# A helical minibinder at the loops of a bacterial ferredoxin

A phenylalanine set in a cysteine-bearing loop marks this site on the target, a bacterial ferredoxin. Hydrophobic loop residues lie beside it, with charged side chains nearby.

Target sequence: MKTYEVKLITPEGEVRLEVGEDEYILDAAFEAGYNLPSMCLQGFCLTCASRLLNGEVDQSDAIRYYPEDKEAGFVLICSAKPRSNLCIKTHQKKEMQNQRDEYGLPYPRG

Starting binder, 78 residues: GEEEEERKILEFFRNIIIEILKNITEETFERFQYYLERVESPKMKKQIMKLMRKYRDPFRERVEEKEAEEEKKKKKNQ

Structure prediction before any mutation:
């Protein structure tokens, strides 16, 4: 079983996690006692939006994730699995919404 | 016992997830999160989150239906 080191840069400080290759990043954070923004858990609502600063993830489980999101470096940590060691900046909901608006891409308003 | 209590908790959350599928809104998701935050057991939180994700395909279908309804509404306003 393969695990990766995931570094989270949060407003509260730096957090280091070990995350399995089949484990969602958000779930590992919750198990370690860190409460990160989340809502739908489906890769849809953007509440868990973060910025992938370094590394690779598998986002195929997200129900709404566009090529423009990937190109801009956004990741939905509720539905992302690590494929390398990662560095992630959390709490990026507003930034990802702004990106969606810039490209005329939808996101839930409610 | 403990196994029965865990089953009851999962059933409670399953019913909440079904309510979300009936009406996908920020309010229904917030209700899910409200109860999830109050679960003390990390093991149970993980099981509930996994349960929520088992509904991914139904959620995708419901989102597609909602988007199709919005497209029809736009065409009627022409």
């Amino acid at each position: 079983m393969k695990t990766y080191e995931v570094k989270l840069i949060t407003p509260e400080g730096e957090v280091r996690l070990e995350v399995g290759e089949d484990e969602y990043i958000l779930d590992a954070a919750f198990e370690a006692g860190y409460n990160l923004p989340s809502m739908c858990l489906q890769g849809f609502c953007l509440t868990c939006a973060s910025r992938l600063l370094n590394g690779e993830v598998d986002q195929s489980d997200a129900i709404r994730y566009y090529p423009e999101d990937k190109e801009a470096g956004f990741v939905l940590i509720c539905s992302a699995k690590p494929r390398s060691n990662l560095c992630i900046k959390t709490h990026q909901k507003k930034e990802m919404q702004n990106q969606r608006d810039e490209y005329g891409l939808p996101y839930p308003r409610g | 016992g403990e196994e029965e209590e865990e089953r009851k908790i999962l059933e409670f959350f399953r019913n909440i997830i079904i309510e979300i599928l009936k009406n996908i809104t920020e309010e229904t998701f917030e209700r899910f999160q409200y109860y999830l935050e109050r679960v003390e057991s990390p093991k149970m939180k993980k099981q509930i989150m996994k349960l929520m994700r088992k509904y991914r395909d139904p959620f995708r279908e419901r989102v597609e239906e909602k988007e199709a309804e919005e497209e029809k509404k736009k065409k009627k306003n022409q």

All structures and effects on binding described here come from computation, not from experiment. Each mutant is made from the best design so far, called the parent, and its edits are carried forward only if it outranks that parent.

## The binder's loop and the far end of helix 3

What follows from I to Q at position 24 together with E to L at position 64?

Result: The mutant is a poorer predicted binder. I24, in a binder loop, rests against target F44, whereas glutamine finds no lasting partner. Position 64 in helix 3 only grazes target R64 either way, so the lost hydrophobic contact is the likelier cause.

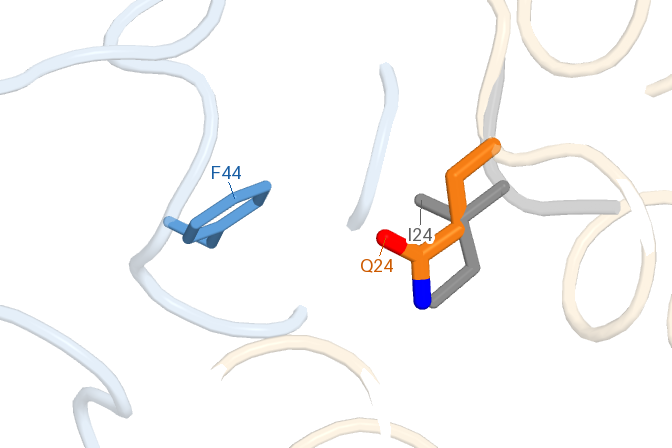
I to Q at position 24 beside target F44, with the old side chain gray, the new one orange and the target blue. Throughout, dashed lines are the polar contacts of just the one model drawn; some don't hold up in repeat predictions, and the text doesn't count them.

What does R to E at position 60 do?

Result: The score is essentially unchanged, and the parent stays. This helix 3 arginine sits near the like charge of target R64. Glutamate forms a salt bridge there and keeps the contact with target I63, so the contacts do not explain the lack of gain.

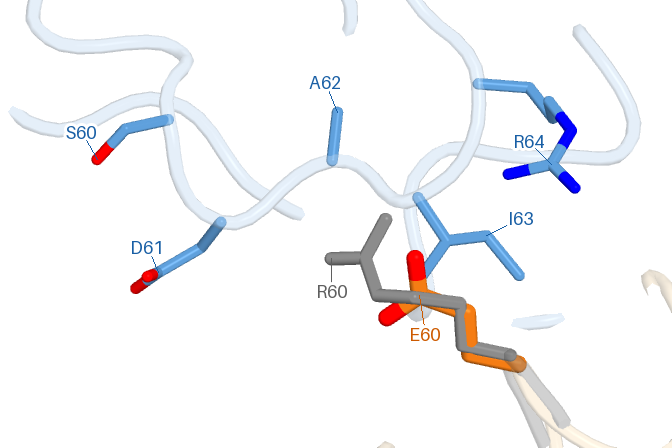
R to E at position 60, with target residues S60 through R64.

## Helix 2 and its surroundings

How does I to V at position 24 fare with F to W at position 29?

Result: The modelled interface deteriorates. The shorter valine loses steady contact with target F44, while tryptophan in helix 2 meets the same target M39 and C40 as phenylalanine. Position 24 may need isoleucine's reach, although the larger ring could also be responsible.

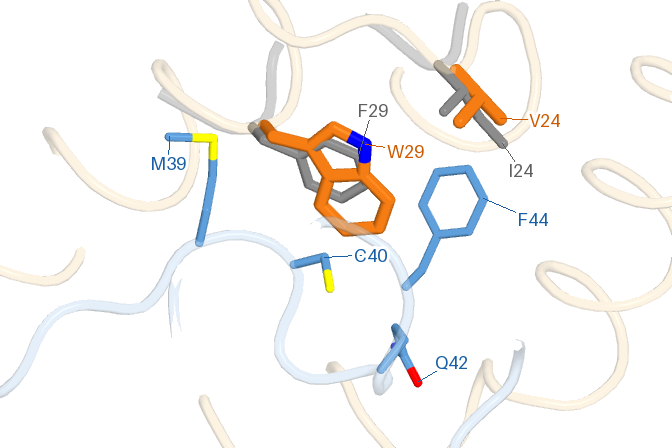
F to W at position 29 and I to V at position 24, with target M39, C40, Q42 and F44.

Does D to G at position 57 matter?

Result: The mutant is about level with the parent and is not kept. Neither residue at this helix 3 position engages the target steadily.

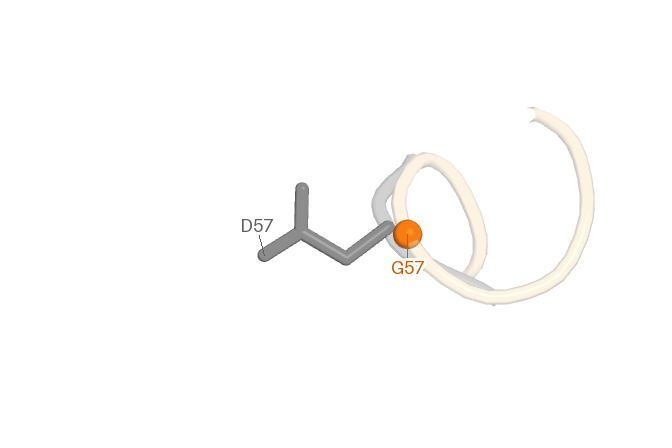
D to G at position 57, with no target residue near enough to draw.

What comes of F to L at position 29 plus Q to K at position 33?

Result: The modelled interface improves, and this mutant becomes the parent. Leucine retains target M39 and C40 and adds F44. Lysine, a turn along helix 2, still lies against target M39 but gives up glutamine's hydrogen bond to its backbone.

Elsewhere, binder E26 reaches target R109, binder F59 meets target F44, and binder R53 bonds to the backbone of target L41. The smaller leucine may let the helices settle closer, but neither edit is tested alone.

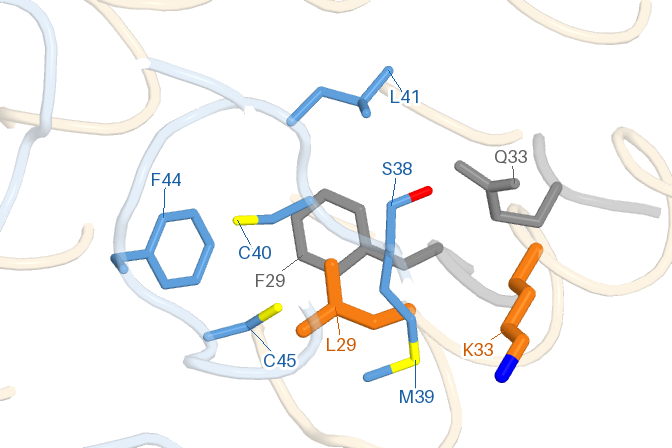
F to L at position 29 and Q to K at position 33, with target M39, C40, L41 and F44.

## Helix 3 along the target's loops

What happens with V to K at position 63?

Result: The mutant is far inferior by the score. In the parent, this valine nestles among target F44, I63 and R64; with lysine, the binder cannot be placed reliably. A long, positive side chain probably suits neither the hydrophobic residues nor the arginine.

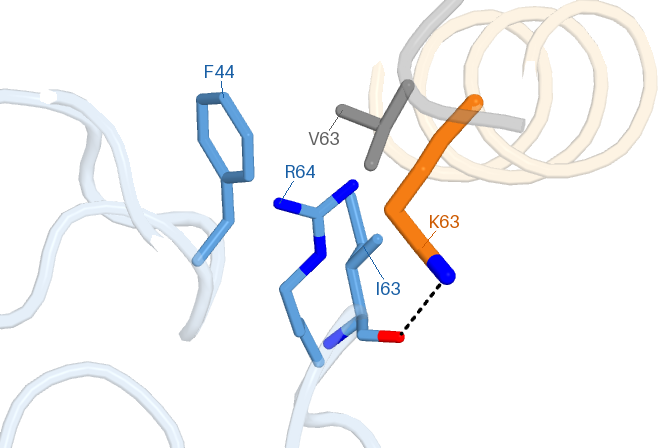
V to K at position 63, with target F44, I63 and R64.

What about M to K at position 52 with Y to M at position 55?

Result: This is expected to be a much weaker binder, and its bound arrangement is uncertain. The parent's M52 covers target C40 and L41 and makes a backbone hydrogen bond to target Q42, which binder Y55 only brushes. Putting charge on that hydrophobic patch is the more plausible cause, though the edits are not separated.

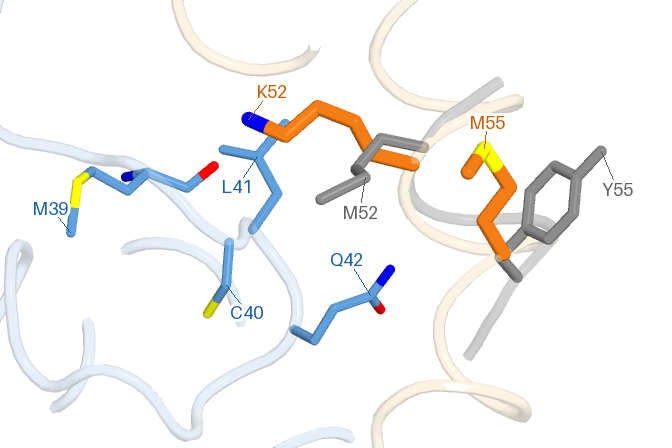
M to K at position 52 and Y to M at position 55, laid onto the parent's pose, with target M39, C40, L41 and Q42.

How does V to A at position 63 compare?

Result: The mutant is inferior by the score. Alanine keeps target F44 but falls short of target I63 and R64. Binder L29 also loses target F44, and binder R53 its bond to target L41. Valine's bulk appears to help seat the wider interface.

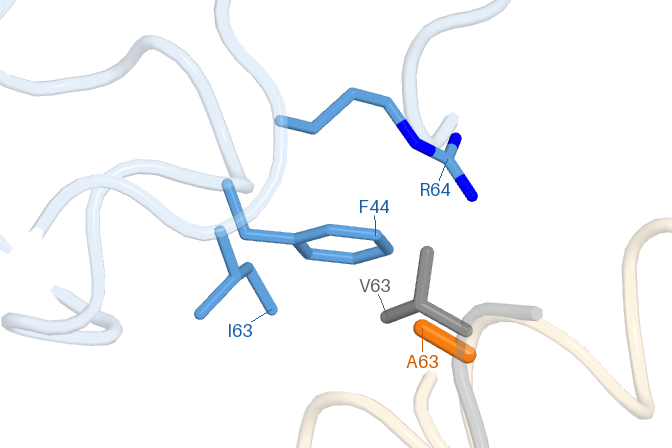
V to A at position 63, with target F44, I63 and R64.

What is the effect of F to M at position 59?

Result: The mutant is a better predicted binder and takes over as parent. Methionine holds target Q42 and F44, as the ring does, and also reaches target I63, probably because a flexible chain follows this surface more closely. Binder I24 and L29 gain target P108, while binder E26 trades contact with target G110 for a backbone hydrogen bond with target R109.

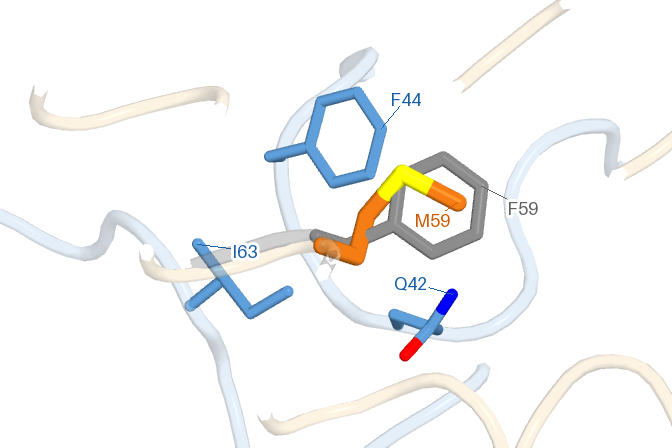
F to M at position 59, with target Q42, F44 and I63.

Where do Y to F at position 55 and M to L at position 59 lead?

Result: The modelled interface deteriorates. Position 55 still only skims target Q42, but leucine loses target I63. Binder R56 now leans on target Q42 without its backbone hydrogen bond. Leucine's shorter, branched shape is the likelier problem.

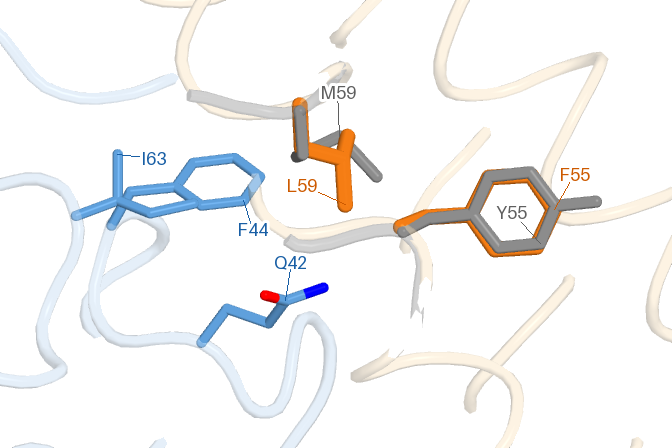
M to L at position 59 and Y to F at position 55, with target Q42, F44 and I63.

## The target's C-terminal tail

What does E to G at position 26 change?

Result: The mutant is expected to be a weaker binder. This helix 2 glutamate forms a salt bridge with target K93 and lies along target R109, bonded backbone to backbone. Glycine merely grazes target G110. Binder I24 and L29 also lose target P108, suggesting that glutamate helps hold the tail against the binder.

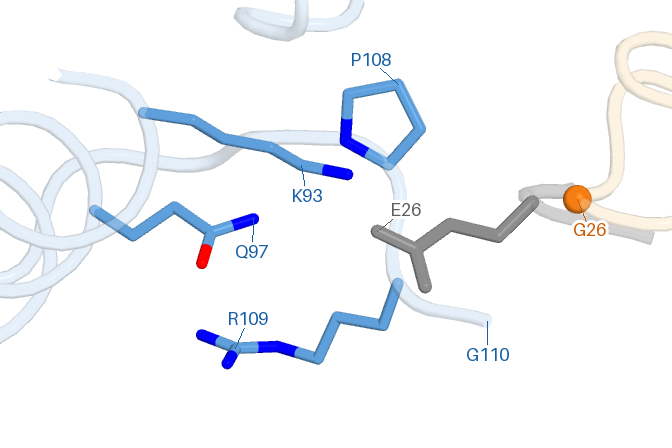
E to G at position 26, with target K93, P108, R109 and G110.

How do I to L at position 24 and M to V at position 59 fare together?

Result: The pair is inferior by the score. Leucine keeps target F44 but loses P108, and valine keeps target F44 and I63 but loses Q42. Binder E26 releases target K93 and R109. New contacts from binder M49 to target D27 and F30 apparently cannot compensate, so side-chain shape seems to matter alongside hydrophobicity.

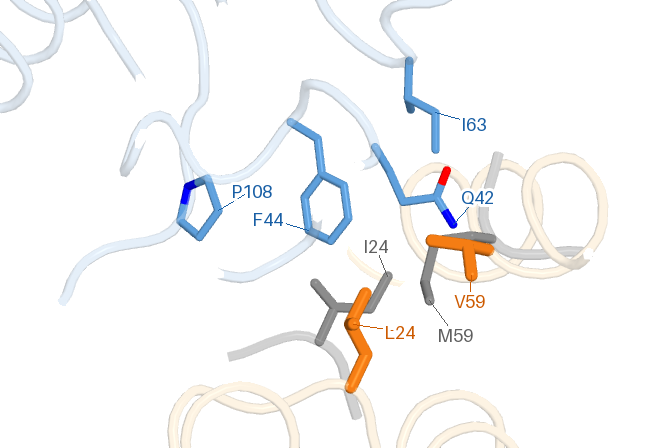
M to V at position 59 and I to L at position 24, with target Q42, F44, I63 and P108.

## The cysteine loop and the neighbouring target helix

What follows from L to I at position 29 with M to K at position 49?

Result: The mutant is a poorer predicted binder. Isoleucine keeps leucine's partners and adds target C45. Lysine in helix 3 touches target L41 as methionine does, while binder K46 loses its packing against target E31. The contacts give no clear explanation, though charge beside the hydrophobic L41 may be costly.

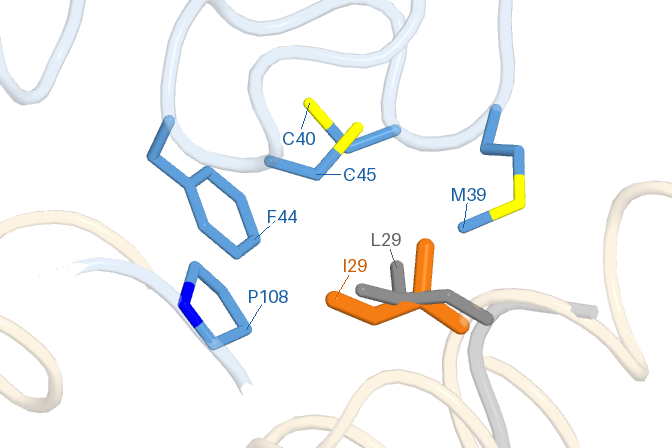
L to I at position 29, with target M39, C40, F44, C45 and P108.

What about L to F at position 29 with K to Y at position 46?

Result: The modelled interface deteriorates sharply. Binder positions 29 and 24 lose target P108, and binder E26 and R53 lose hydrogen bonds to target R109 and L41, respectively. Tyrosine in helix 3 spreads over target D27, F30 and E31, but replaces the salt bridge to E31 with a hydrogen bond. Both the bulkier ring at 29 and the missing charge could contribute.

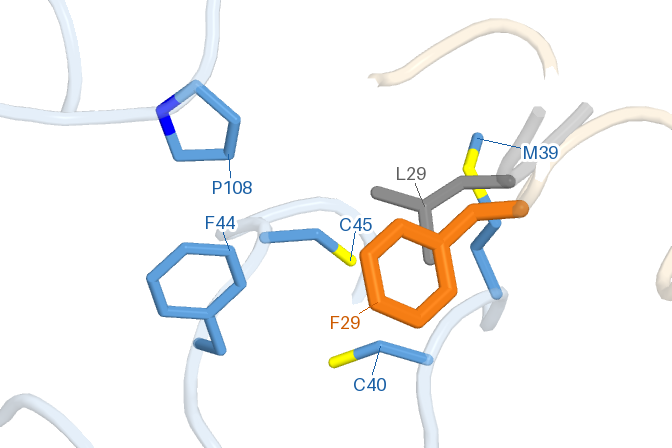
L to F at position 29, with target M39, C40, F44, C45 and P108.

What does F to T at position 32 do?

Result: The mutant is expected to be a far weaker binder. The helix 2 phenylalanine covers target L41, whereas threonine touches target M39 instead, and binder M52 slips off target C40. A small polar residue probably leaves this hydrophobic patch poorly filled.

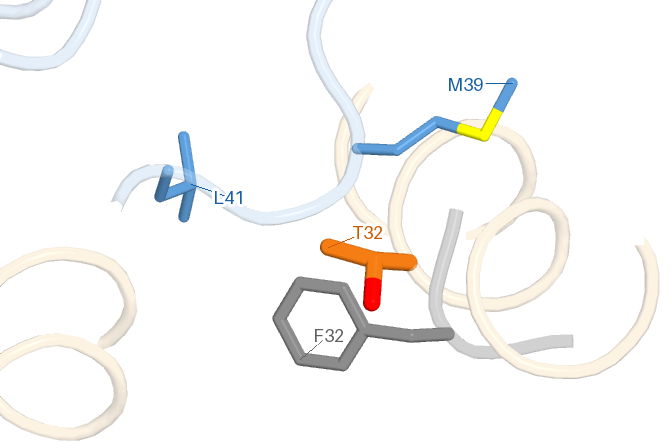
F to T at position 32, with target M39 and L41.

What comes of G to S at position 1 with P to K at position 42?

Result: The mutant is superior by the score, and both edits are kept. Position 1 has no stable target contact in either form. Proline, early in helix 3, only brushes target F30; lysine lies across target F30 and E31, forming a salt bridge with E31 and a hydrogen bond to its backbone. That match of a long, positive side chain to an aromatic and acidic patch probably explains the gain, although the edit is not isolated.

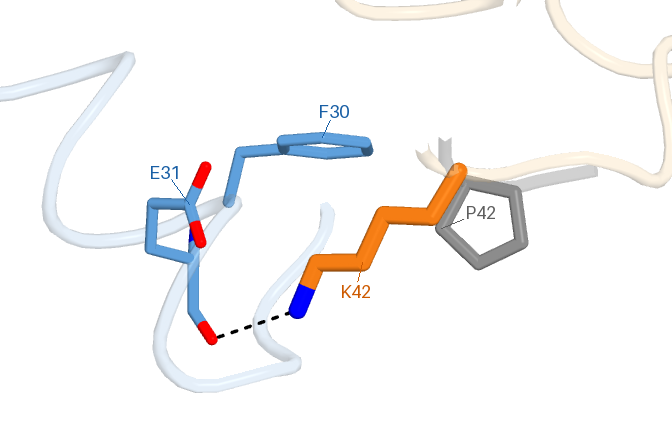
P to K at position 42, with target F30 and E31.

## The whole interface

This last mutant is the best design overall and a far better predicted binder than the start. It carries the new residues S1, L29, K33, K42 and M59.

Final sequence: SEEEEERKILEFFRNIIIEILKNITEETLERFKYYLERVESKKMKKQIMKLMRKYRDPMRERVEEKEAEEEKKKKKNQ

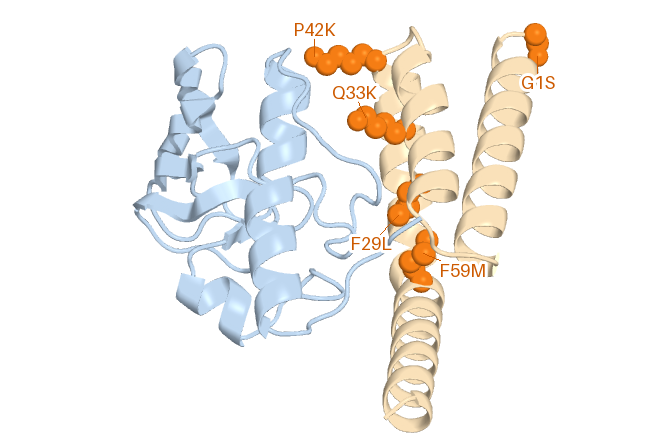
The final complex, with the target pale blue, the binder pale orange and side chains that differ from the start as orange spheres.

The predictions favor a closely fitted hydrophobic centre. Binder F32, M49 and M52 cover target L41, while binder I24, L29, M59 and V63 surround target F44. Single edits support a large hydrophobic residue at 32, flexible methionine at 59 and valine's moderate bulk at 63. The preferences for isoleucine at 24, leucine at 29 and methionine at 49 and 52 rest on paired edits.

Around that centre, the favored design pairs opposite charges: binder E26 with target K93, binder K42 and K46 with target E31, and the untested binder R53 and E67 with target D27 and R64, respectively.

The predictions argue against lysine in the hydrophobic centre, shrinking binder positions 26, 32 or 63 and, less certainly, aromatic rings at 29. An added contact alone promises little, as the salt bridge from binder position 60 brings no computed gain.